# Mutating a minibinder against a sigma-24 subunit

The target is the RNA polymerase sigma-24 subunit, ECF subfamily, from Ktedonobacter.

Target sequence: MSKPPSEPKMLFLESETSSLFNRYGRAIFAYVRLHALSYEECKDITLEVFQIAWTHDDLSAIQETEHLKWLRRVASYKVADRYRRASRHPEISLEAVTQLVPDVQSTDPESIALQREACLRLHQTIQRLPILHQQILRLRYGDGLSFAEIGQLLNKTEAAVRKQHARVLARLRALYDQ

Starting binder sequence: SDFQKFFEKLGFLVEQLLRIMFDNGIDFDDDDDDEYYEDDDDDDSSSSSSKIARQFARVARLYFFFPDFRAASNF

Predicted complex (target, then binder):
Amino acid sequence: MSKPPSEPKMLFLESETSSLFNRYGRAIFAYVRLHALSYEECKDITLEVFQIAWTHDDLSAIQETEHLKWLRRVASYKVADRYRRASRHPEISLEAVTQLVPDVQSTDPESIALQREACLRLHQTIQRLPILHQQILRLRYGDGLSFAEIGQLLNKTEAAVRKQHARVLARLRALYDQ
Amino acid sequence: SDFQKFFEKLGFLVEQLLRIMFDNGIDFDDDDDDEYYEDDDDDDSSSSSSKIARQFARVARLYFFFPDFRAASNF
């Protein structure tokens, strides 16, 4: 009973991995998102982390307060393995992006200060948005979800999400048109 | 730190790309799975706009992964 039979996707792995996944799944996904390149790769790595936790039973020997630390360590190995197995750059290259904005390559103090000021200004602008709008930005651009997928998470139709997204953009435009 | 400088560059790029897209009326909605069509992008009438929108999506993905500057700086 400690090892599930070979079954379609997640239906029969759920007793102990479901408890771990419910408690730590979001934290591990967020950690993997720091390092992984695409939403689908982050999902795959996160699932593998919890599959390892289930099959190796190492967590039973570890205090519950240390479970997240152990899971993060497993996640870091999986992220590193993905980079070693990939023979290509991440989907976003700093080098490719900096070709759009030449001053980004500068290391002089004035350019660094301008970058810091711009980043802080953007953060403060986003923080002034309604919480729903901040969620849509994160889900759309940070998590890479489609408007239909965002609708499923927020219990809204795709059309309603598209309307809210358009309102987010209009609000951002107004804040930058000063 | 190196991560903080990286994140500040992301924020700068997001802001610059937002301004470009707002100023030029570029469509932010490009979720037609175009990320696999980079090898054939000369048949699109808005190809420059599509490239800018894809660059925004790439840079914004990294930036919005860290929605709290203070939380991100703890790495």

All structures and changes in binding described here are computed predictions, and none has been checked by experiment.

1. What does F64D do to the binder? F64, on its second helix, rests against the target's I126, L137 and Y141. The candidate is predicted to bind far worse, and the starting design remains the current lead. No reliable bound arrangement emerges. The likely reason is that a short, charged aspartate cannot replace a large ring in a hydrophobic patch.

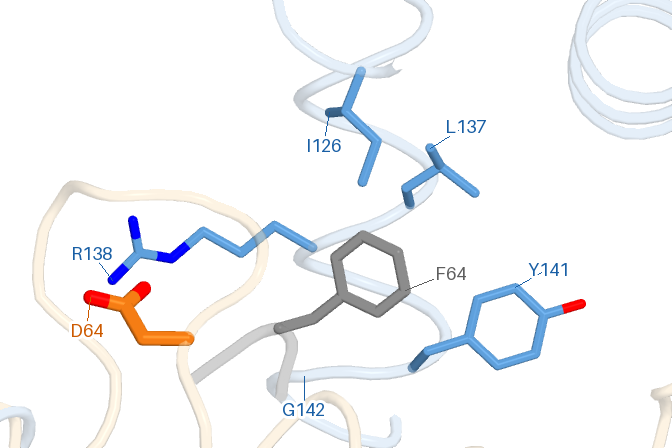
F64D overlaid on the earlier pose, with the old side chain gray, the new one orange and target residues I126, L137, R138, Y141 and G142 blue. In every panel, a dashed line is a polar contact in that particular model; the discussion ignores those that don't recur across predictions.

2. How do V14E, F28I and Q55R fare together? Binder V14 touches target L122, binder F28 touches target L169, and Q55 has no consistent partner. Predicted affinity falls steeply, and the binder cannot be placed with confidence. Putting a charge against leucine may be costly, as may removing the ring at 28, but the effects cannot be separated.

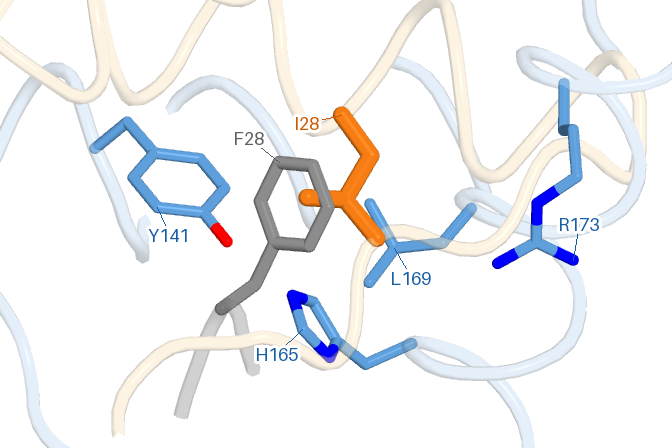
F28I overlaid on the earlier pose, near target Y141, H165, L169 and R173.

3. What about L13F, F22Q and F65M? Binder L13 meets the target's V104, F22 its L172 and R173, and F65 its R33. This candidate ranks far lower than the current lead, again without a dependable pose. Polar glutamine may be a poor substitute for the ring at 22, though either of the other mutations could contribute.

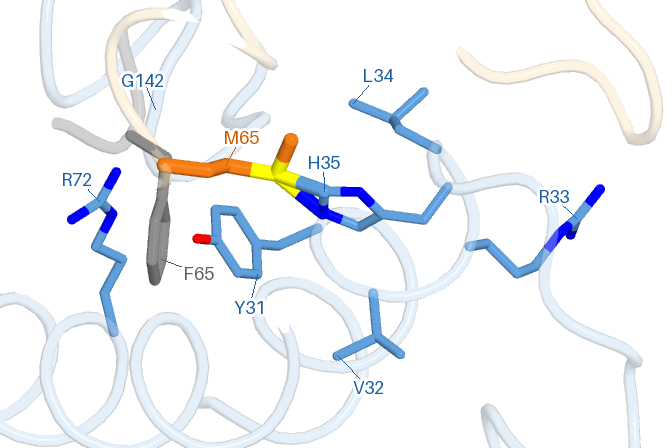
F65M with target Y31 through H35, R72 and G142.

4. What follows from F6A, A60I and F65I? The original residues lie against target L94, Y141 and R33, respectively. The candidate is a poorer predicted binder and is dropped. A6 and I60 keep their partners, while I65 only grazes target G142. The binder shifts, bringing its R19 near the like-charged target R173 and breaking the hydrogen bond from its E15 to target Y176. These costs may outweigh new packing by binder L18.

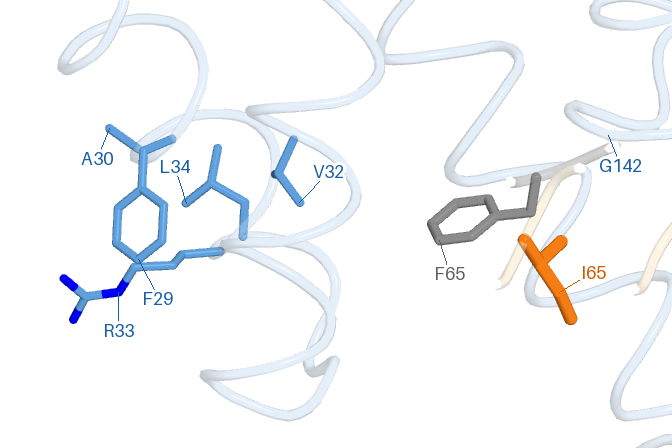
F65I with target F29, A30, V32, R33, L34 and G142.

5. How does F22W compare? F22, on the binder's first helix, sits against target L172 and R173. The candidate is predicted to bind better and becomes the current lead. W22 keeps both partners, reaches target Y176 and makes a backbone hydrogen bond with target R173. The broader ring probably covers this surface more fully, offsetting a shift that costs binder D29 its salt bridge to target R140.

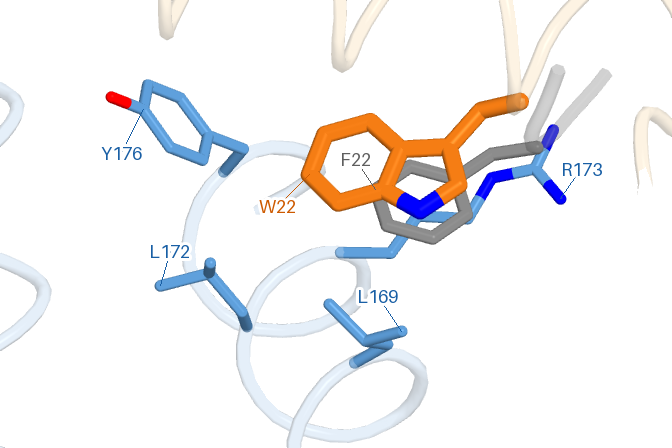
F22W with target L169, L172, R173 and Y176.

6. What does R70L change? R70, on the binder's third helix, leans on target H123. Predicted affinity stays about level, and the mutation is not kept. Leucine scarcely reaches H123, but in the shifted pose binder F6 meets target V97 and binder K9 meets target Q115. The losses and gains may cancel.

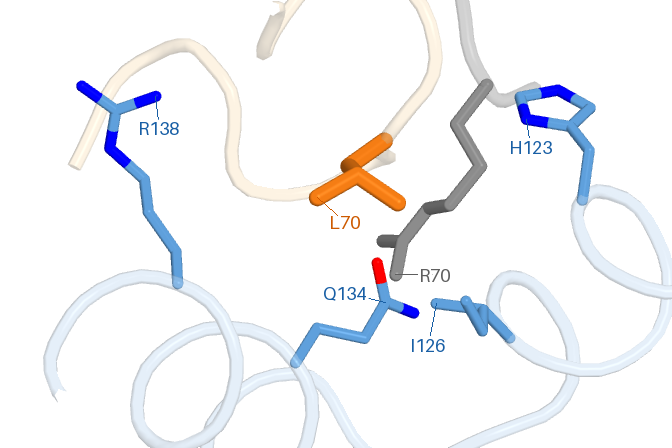
R70L with target H123, I126, Q134 and R138.

7. And R61K? In the current lead, R61 contacts target Y141. The candidate ranks about the same, so arginine stays. Lysine touches the same tyrosine, presumably because it offers a similarly long, positively charged side chain.

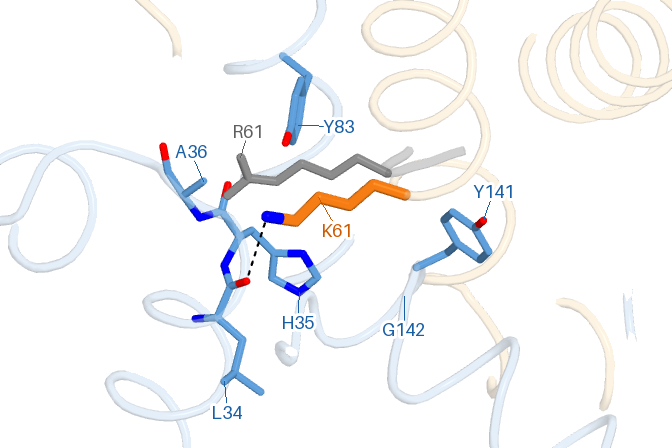
R61K with target L34, H35, A36, Y83, Y141 and G142, the old binder overlaid on the new pose.

8. What comes of K5I, E8D and R61S? Binder K5 has no stable target contact, E8 touches target C119 and forms a salt bridge with target R116, and R61 rests on target Y141. The candidate comes out ahead in the prediction, and all three mutations enter the current lead. I5 makes no steady contact, D8 keeps the salt bridge but leaves C119, and S61 only brushes Y141. As the pose moves, binder F6, F12 and L17 pick up target P90, D103 and V101, respectively. This repositioning may explain the gain, but no single mutation can be credited.

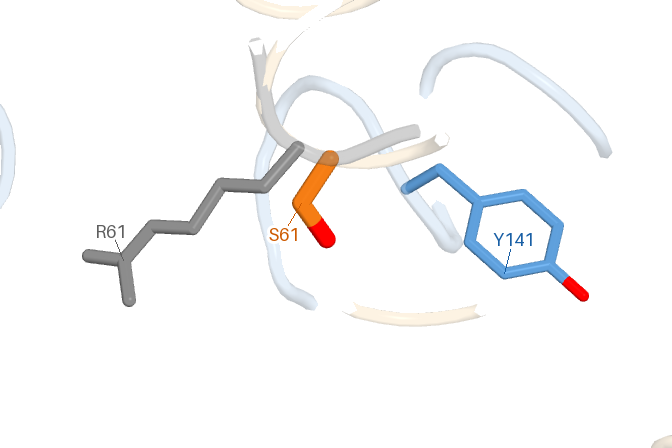
R61S with target Y141, the old binder overlaid on the new pose.

9. Where do F28L, Y36E and F64Y leave the design? Binder F28 touches target L169, Y36 has no regular partner, and F64 lies on target I126, L137 and Y141. Predicted affinity falls sharply, leaving the current lead in place. L28 still meets L169, E36 stays free, and Y64 trades I126 for target R138 and G142. The pose shifts, and binder F65 loses target Y31 and S76. Altering either phenylalanine could be what unsettles the fit.

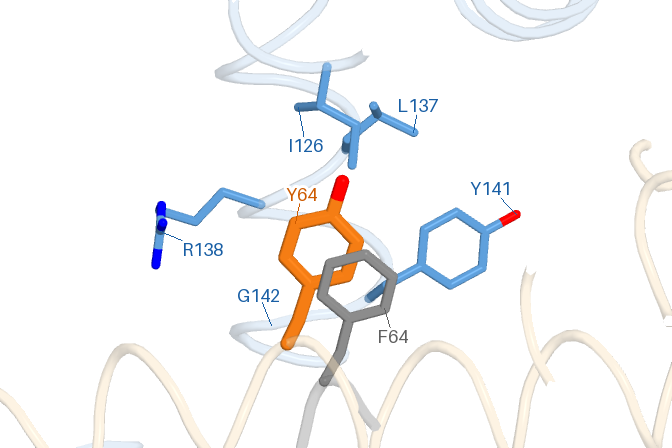
F64Y with target I126, L137, R138, Y141 and G142.

10. What does Y36E do alone? Y36 sits in a binder loop without lasting target contact. The candidate ties roughly with the current lead in the prediction and is not adopted. E36 finds no partner either, although binder F6 gains target I92. This mutation alone is therefore unlikely to explain the previous result.

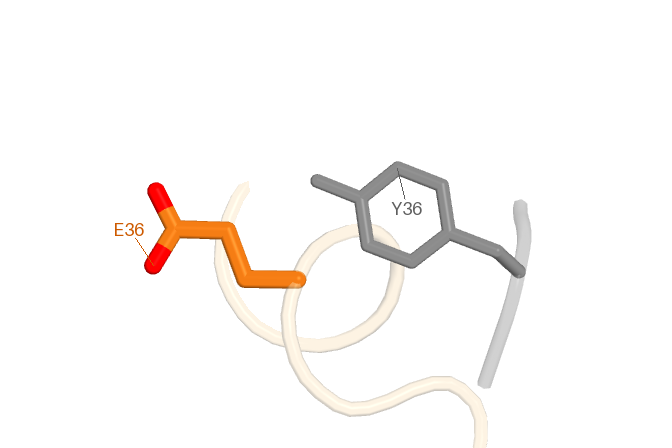
Y36E, the old binder overlaid on the new pose, with no target residue near enough to draw.

11. How does the combination K51E, F64Y and F69E rank? Binder K51 and F69 lack steady partners, while F64 contacts target I126, L137 and Y141. Predicted binding is essentially unchanged, and the current lead stands. Y64 again swaps I126 for target R138 and G142, E51 remains unengaged, and E69 forms a salt bridge with target R84. Tyrosine seems tolerable here, which casts suspicion on F28L in candidate 9, although the new salt bridge could be masking a cost.

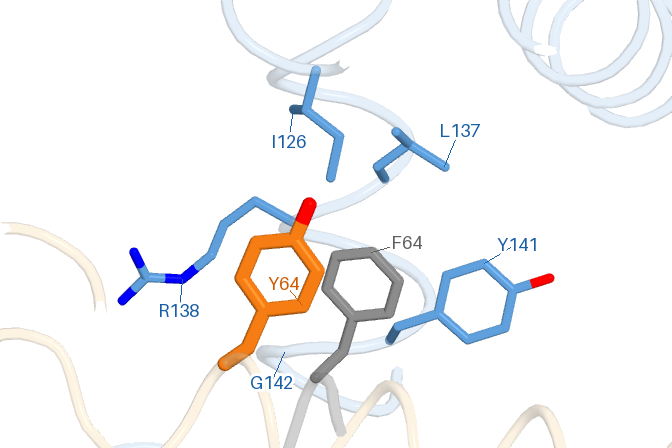
F64Y beside target I126, L137, R138, Y141 and G142.

12. What happens with F12Y, D29A and F69E? Binder F12 nestles among target V101, D103, V104, Q115 and A118. Binder D29 touches the target's F147, pairs with its R162 and hydrogen-bonds to its H165, while F69 has no steady contact. The candidate ranks about level and is set aside. Y12 adds a hydrogen bond to D103, A29 retains only F147, and E69 pairs with target R84. The new polar interactions may compensate for those lost.

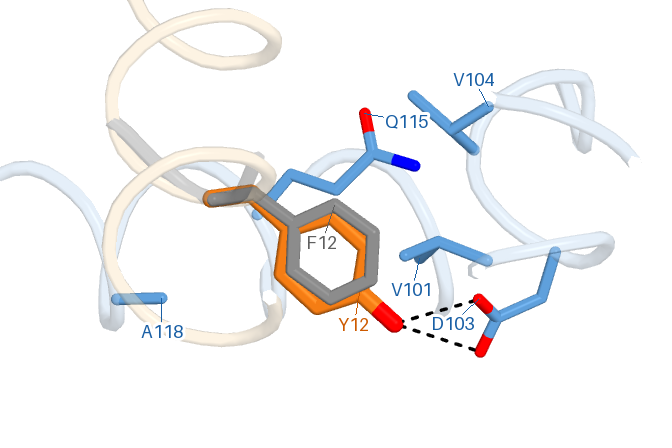
F12Y with target V101, D103, V104, Q115 and A118.

13. What is the effect of L18F? L18, on the binder's first helix, lightly touches target L122, L169 and L172. The candidate is predicted to bind worse, so leucine stays. F18 settles against L172, and binder D8 gains target C119. These added contacts do not explain the decline.

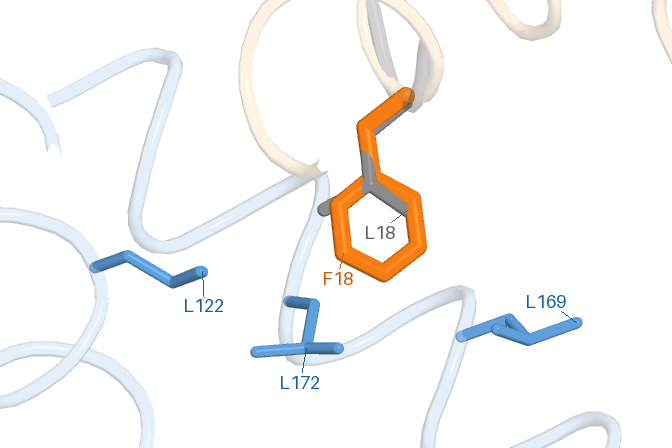
L18F with target L122, L169 and L172.

14. How do V59S, F64Y and F69E perform? Binder V59 rests on target V97, F64 on target I126, L137 and Y141, and F69 on nothing consistently. The candidate comes out far behind in the prediction and is discarded. In the shifted pose, S59 and E69 lack stable partners, Y64 moves to target H123, and binder L17 loses target L100 and V101. Since candidate 11 tolerates the other two mutations, the likeliest cause is replacing hydrophobic valine with small, polar serine, though V59S is not tested alone.

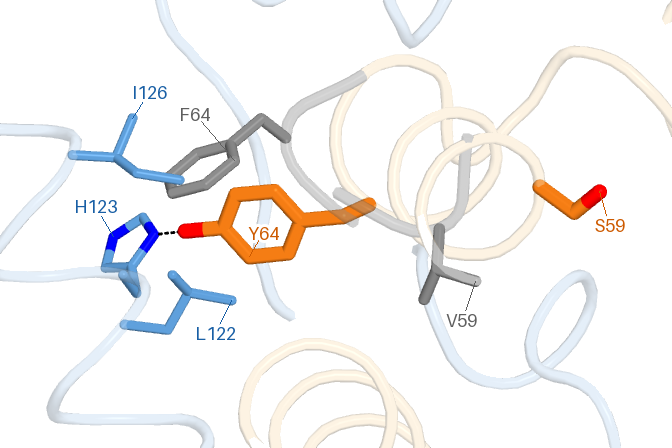
F64Y and V59S with target L122, H123 and I126, the old binder overlaid on the new pose.

15. What does A72V bring? A72, on the binder's third helix, lies against target Y77. Predicted affinity hardly moves, and the current lead is retained. Valine only skims target R73, while binder F6 and F66 gain target I92 and P90, respectively, perhaps balancing the lost contact.

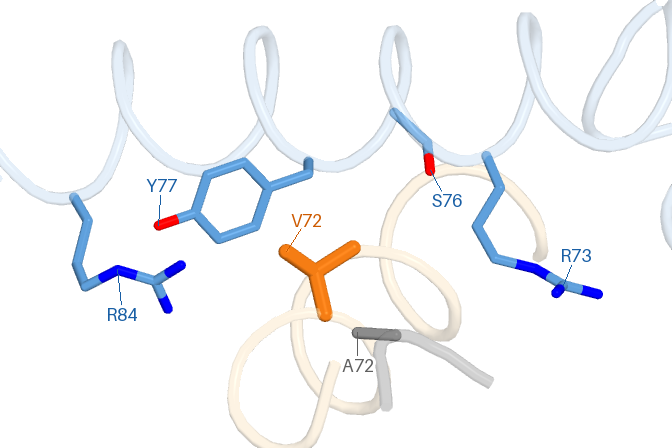
A72V with target R73, S76, Y77 and R84.

The best design overall is candidate 8, carrying K5I, E8D, F22W and R61S. It is predicted to bind far better than the starting design, and its interface is modelled with confidence.

Final binder sequence: SDFQIFFDKLGFLVEQLLRIMWDNGIDFDDDDDDEYYEDDDDDDSSSSSSKIARQFARVASLYFFFPDFRAASNF

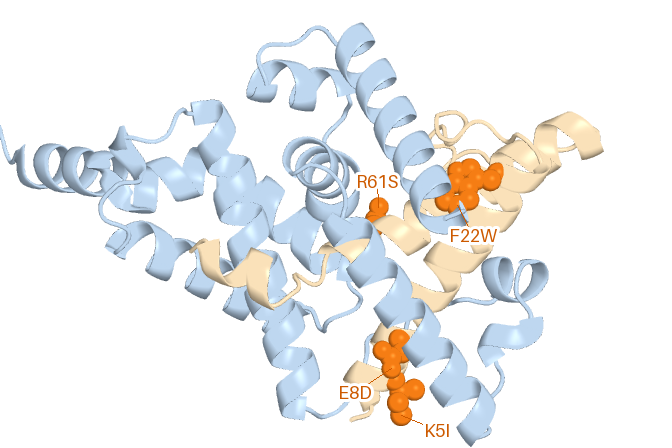
The whole final complex, with the target pale blue, the binder pale orange and side chains that differ from the start as orange spheres.

What does this target want from a binder? The predictions favor a broad hydrophobic surface supported by a few charge pairs. On the binder's first helix, that means tryptophan at 22 against target L172, R173 and Y176, the only gain traced to a single mutation. It also means an aromatic ring at 12 and aliphatic side chains at 13, 14 and 17, which together cover the target's V97 to V104 stretch and L122. On the second helix, valine at 59 suits target V97, and phenylalanine at 64 suits target I126, L137 and Y141, with tyrosine tolerated in just one combination. Binder F28 adds a ring against target L169, as does binder F65 against target Y31, H35 and V79.

Acidic binder residues at 8, 15, 29 and 31 pair with target R116, R121, R162 and R140, respectively, though the pair at 29 appears dispensable when other polar contacts are added.

The predictions most directly disfavor aspartate at 64 and phenylalanine at 18. Less certainly, because the mutations come in groups, they argue against polar side chains at 14, 22 and 59 and against removing the rings at 28 and 65.